Side-chain edits in a minibinder against nucleoside 2-deoxyribosyltransferase

The target is nucleoside 2-deoxyribosyltransferase: MRDHYQVDWAFAIKNSLDNVVQENFPQDIHRWPVLKAFDFDSYLLNDYFVVIKLKDKISGIPAGGSGRPKDIDLDNNAPNETPNIKNIDKWLDYLNAKLSTRPQDVLLIVPYKEGGKKVEEDWAIFTEEEKQLWHRQIEINIARHFYYLKGFDMKSEFFLPPGYQFLADDCKRLFDDHPDYNKNVFIMTRFVPGNKLLEDLDSEVRRVLRANDLNPIRADDKMYLRDRNLWNNVCVYMNCCKYGIAILEDRIANEFNPNVALEYGYMRALNKPVLLLADTGFRNLRADIIGTLREQFDITDINGTIDKPILKWLKELNIKK

The starting design is a 63-residue minibinder: MVEELKKKYGIKDKADKILLSRLAEMAKNPLKKQIAKNFVEELKEAGLISKNVIKAFQEFVNS

The site centres on a helical stretch of the target, from P258 to L270, with a largely nonpolar face. Binder helix 2 lies against target F256, P258, L262 and W231, while helix 3 covers the surface from target A261 to A269. To one side, binder L31 and K32 meet the target loop spanning P161 to Y164. Elsewhere, target R286 forms salt bridges with binder D13 and D16 and a backbone hydrogen bond with binder G47.

All structures and outcomes here are computed, and none has been checked by experiment. Each step makes an edit to the current lead, the best design so far.

The first step is A15D, and the starting design is predicted to bind far better than the variant. Binder A15, in helix 2, rests against target F256 and P258. Aspartate keeps P258 and pairs with target R286, but leaves F256 and comes close to target E255. In this pose, repulsion between the acids and the lost aromatic contact probably outweigh the salt bridge. The edit is dropped.

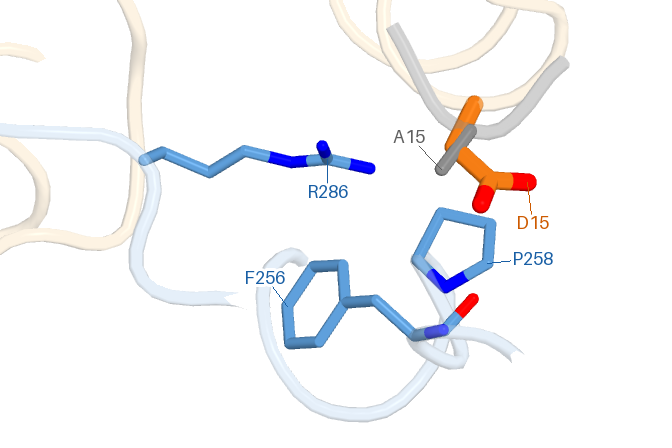
A15D beside target F256, P258 and R286, with the old side chain in gray, the new one in orange and target residues in blue. Only one of the repeated predictions is pictured each time, with dashes for its possible hydrogen bonds; some don't hold up in repeat predictions, and the text doesn't count them.

Our model suggests that G47L hinders recognition of the target. This binder loop position keeps its backbone hydrogen bond to target R286, and leucine adds contacts with target A287 and I289, so the contacts alone do not explain the loss. The loop may need a backbone conformation that glycine adopts more easily. Glycine stays.

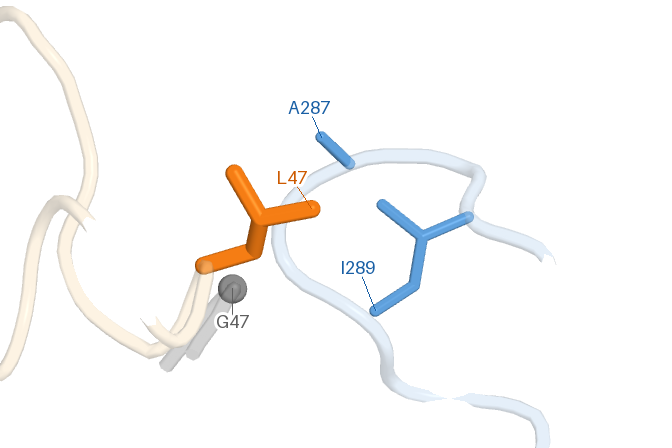
G47L with target A287 and I289.

When F39M is modeled, the complex is greatly stabilized. Methionine, in binder helix 3, touches the same target L262, G265 and Y266 as phenylalanine did. The gains appear around it: binder L23 reaches target L262, binder M26 reaches target W231, and binder I35 reaches target Y266. A flexible chain in place of a rigid ring plausibly lets both helices settle more closely. This variant becomes the current lead.

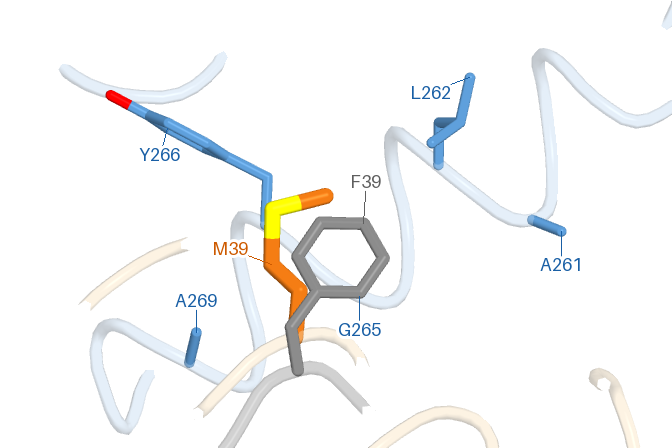
F39M with target A261, L262, G265, Y266 and A269.

Between the K51Y variant and the current lead, neither is predicted to be the better binder. Position 51 lies in binder helix 4, where neither lysine nor tyrosine makes lasting contact with the target, which likely explains the indifference. Lysine is retained.

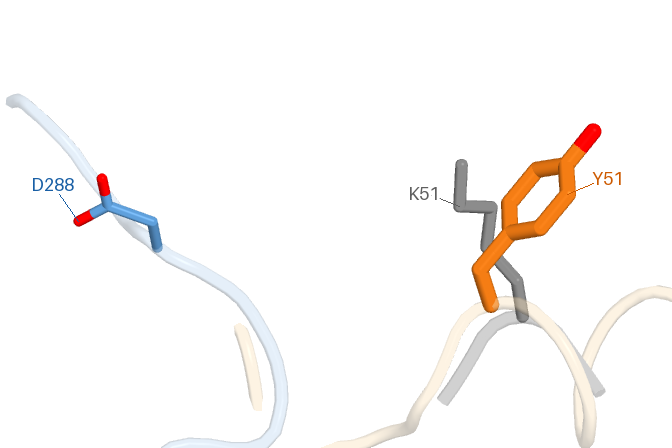
K51Y with target D288.

The model suggests that I18L has little effect on recognition. Either isomer, in binder helix 2, offers a nonpolar surface to the ring of target P258. Binder A15 loses target F256 and binder L48 loses target L276, at no evident cost. The edit is not carried forward.

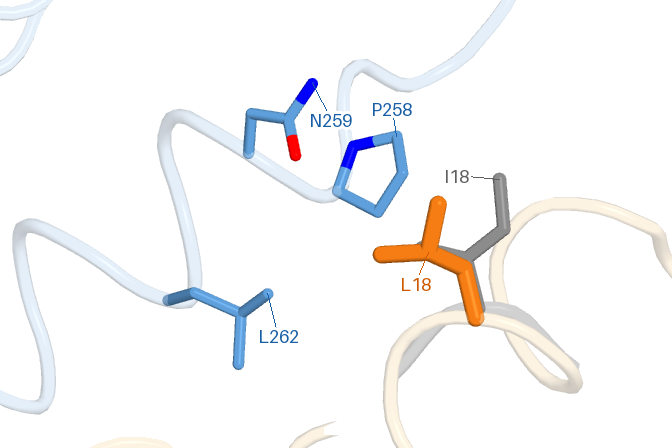
I18L with target P258, N259 and L262.

With D13E, the modeled complex is essentially unaffected. Glutamate preserves the salt bridge that aspartate makes from this binder loop to target R286. The loop and the long arginine side chain can presumably accommodate an extra methylene. The current lead stands.

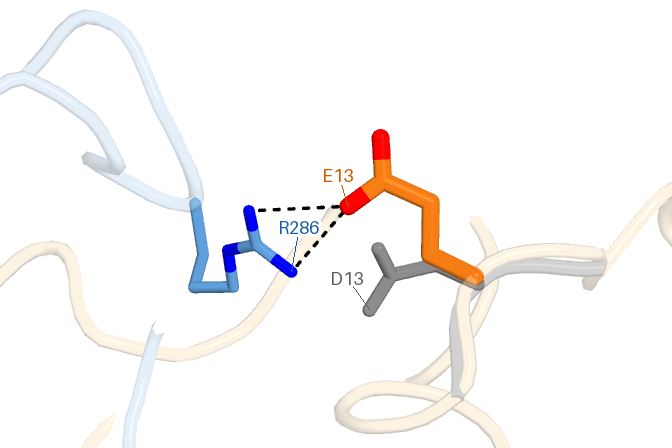
D13E with target R286.

The next step is K32L, and here the variant is predicted to bind better than the current lead. Leucine, like lysine, lies against target G163 and Y164 from a binder loop. Meanwhile binder M26 shifts from target W231 to Y266, and binder A15 leaves target F256. Lysine had no salt bridge to the target, so an uncharged, nonpolar side chain may better suit the neighbouring tyrosine ring. The current lead now carries F39M+K32L.

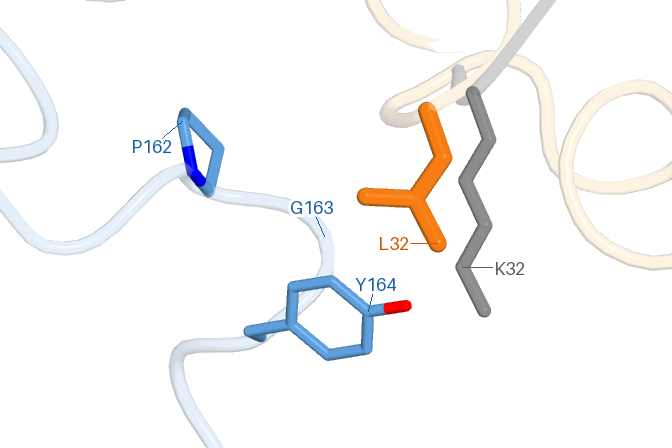
K32L with target P162, G163 and Y164.

According to the model, A15M leaves recognition much as it is. Binder A15 now touches only target P258, whereas methionine also extends to target E255 and F256. Binder L48 loses target Y264, which may offset the wider reach. There is room for a longer side chain, but no clear reward, and alanine stays.

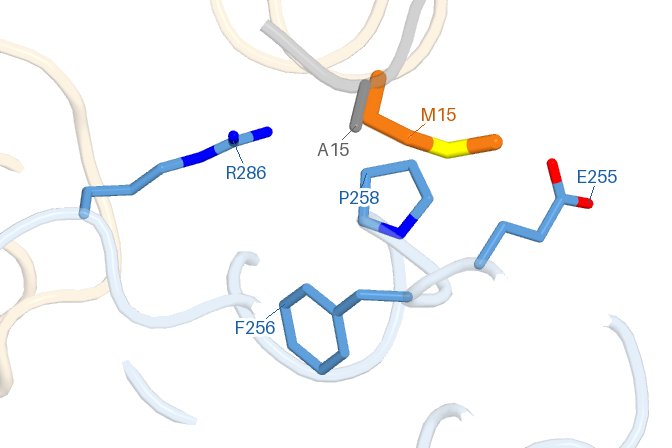
A15M with target E255, F256, P258 and R286.

When L31E is modeled, the complex is about as stable as before. In this binder loop, glutamate keeps leucine's contacts with target P162 and G163 but gives up target F25. The backbone hydrogen bond between binder A46 and target R294 also disappears. The methylenes of glutamate may supply enough of the packing. The edit is set aside.

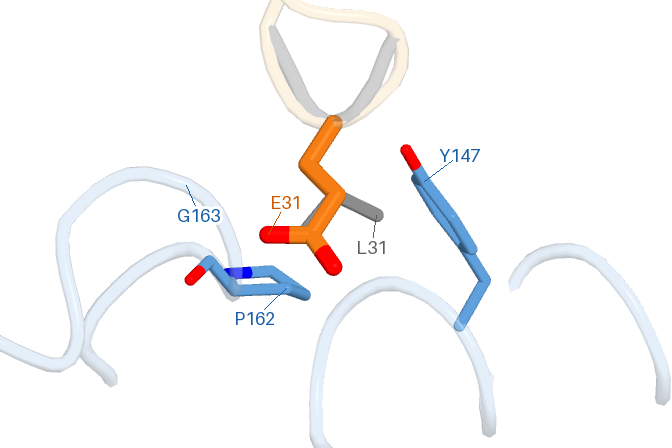
L31E with target Y147, P162 and G163, the old binder superimposed on the new pose.

The E42I variant and the current lead are predicted to bind about equally well. Binder E42, in helix 3, both lies along target R268 and pairs with its charge. Isoleucine forfeits the salt bridge but touches target Y264, R268 and A269. Binder I35, N38 and A46 lose target L270, A269 and Y264, respectively. New nonpolar contact appears to balance these losses, and glutamate remains.

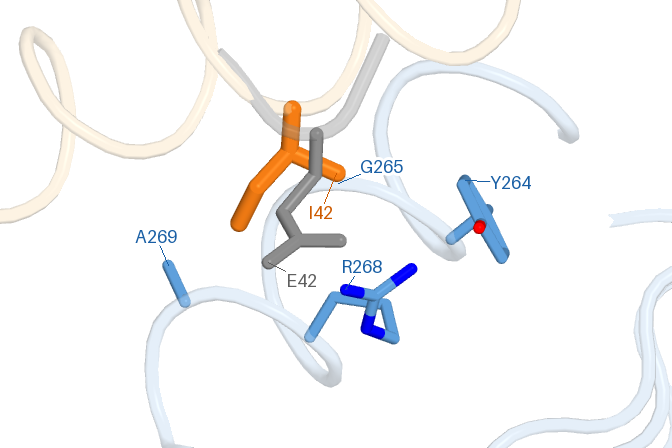
E42I with target Y264, G265, R268 and A269.

A15D is tried again, now on F39M+K32L, and the model suggests no real change in recognition. Where alanine touches only target P258, aspartate adds target F256 and a salt bridge to target R286. This time target E255 pairs with binder K14, and the close approach of like charges is absent. The cost of an acid here thus seems to depend on how the surrounding interface settles. The edit is not kept.

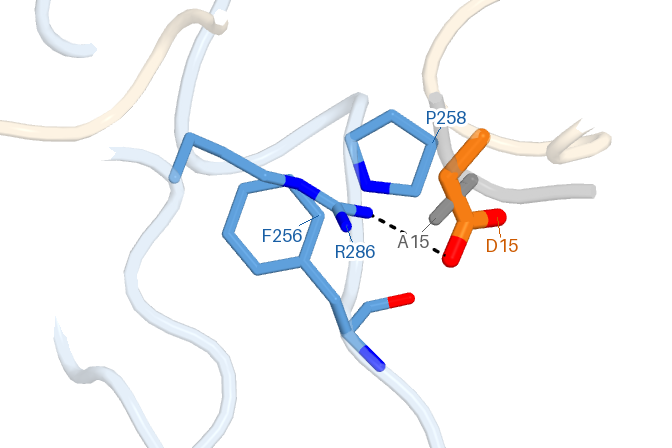
A15D in the F39M+K32L design, with target F256, P258 and R286.

Modeling L19I leaves the stability of the complex about the same. Both side chains, in binder helix 2, cover target P258 and L262, although binder L23 loses its own contact with L262. The patch seems tolerant of where the side chain branches. Leucine stays.

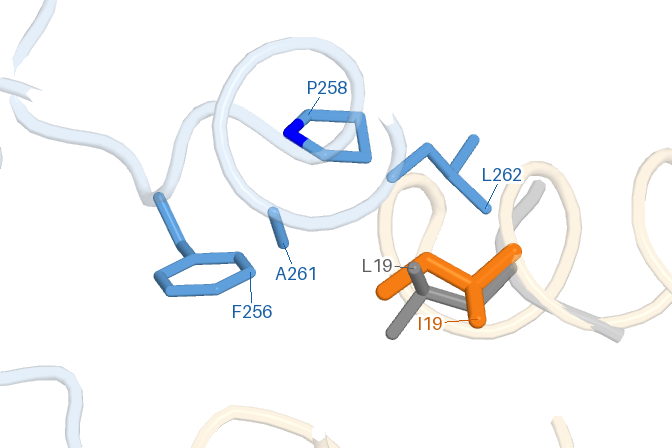
L19I with target F256, P258, A261 and L262.

For L48E, the prediction favors neither the variant nor the current lead. Binder L48 reaches from a loop into a nonpolar cluster of target L248, F256, A261, Y264 and L276. Glutamate keeps only L248 and forms a salt bridge with target R294, while the backbone hydrogen bonds of binder A46 to target R294 and binder G47 to target R286 are lost. The charge pair may compensate, but the contacts do not fully explain so even a result. The current lead is unchanged.

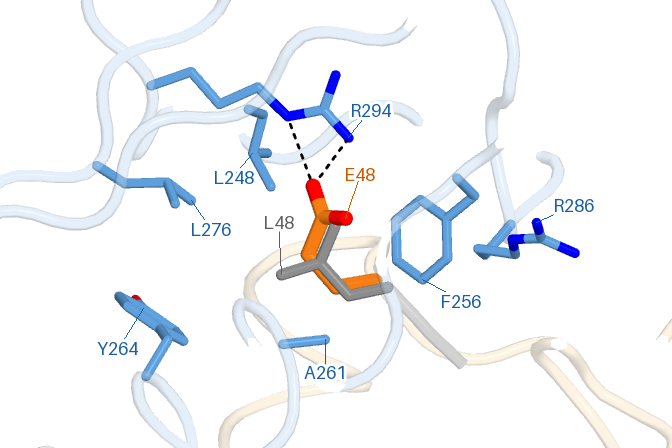
L48E with target L248, F256, A261, Y264, L276, R286 and R294.

Our model suggests that D13Q makes little difference to recognition. The salt bridge from this binder loop to target R286 becomes a hydrogen bond, and binder A46 loses its backbone bond with target R294. A neutral polar partner appears sufficient, perhaps because binder D16 still supplies a countercharge. Aspartate is retained.

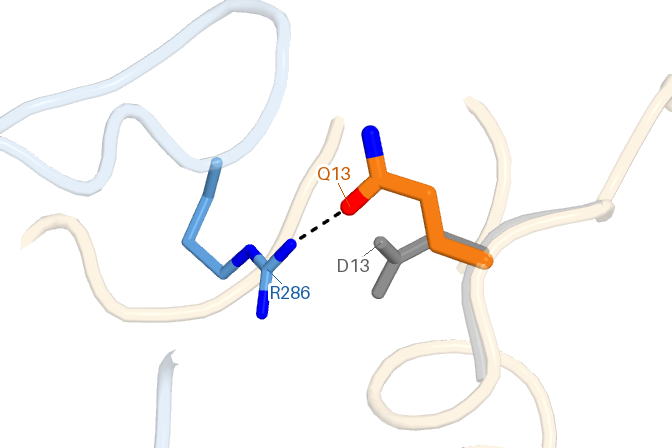
D13Q with target R286, the old binder superimposed on the new pose.

When L19Q is modeled, the complex is largely unaffected. Glutamine takes over leucine's contacts from helix 2 to target P258 and L262, and binder A15 regains target F256. Together with L19I, this suggests that filling the space matters more here than strict hydrophobicity. The edit is not adopted.

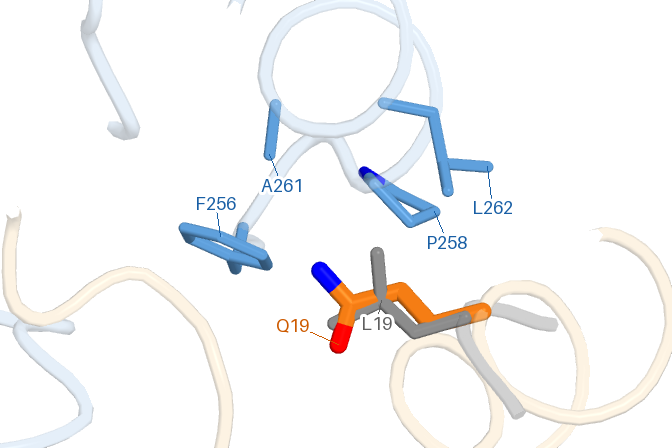
L19Q with target F256, P258, A261 and L262.

The best design of the series is F39M+K32L, which has a confidently modeled interface and is predicted to bind far better than the start: MVEELKKKYGIKDKADKILLSRLAEMAKNPLLKQIAKNMVEELKEAGLISKNVIKAFQEFVNS

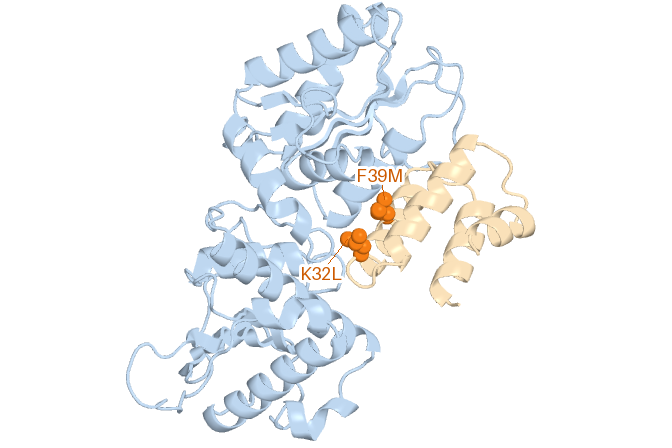
The whole final complex, with the target in pale blue, the binder in pale orange and the edited side chains, binder L32 and M39, as orange spheres.

Against this target, the predictions favor close nonpolar packing over target L262, G265 and Y266. Binder position 39 gives the largest gain, with flexible methionine preferred to phenylalanine and supported by binder L23, M26 and I35. At binder position 32, leucine is preferred to lysine against target G163 and Y164. Target R286 is met by binder D16, the backbone of binder G47, and an acid or amide at binder position 13.

The predictions are more permissive at binder positions 18, 19, 31, 42 and 48, where the alternatives tried preserve the main contacts or trade between packing and charge pairing without net gain. They argue against replacing binder G47 with leucine, and for caution with aspartate at binder position 15, where it can end up beside target E255 and alanine or methionine is safer. Extra contacts at the edited residue are a poor guide by themselves: both predicted improvements keep the same target partners and change the shape or chemistry presented to them.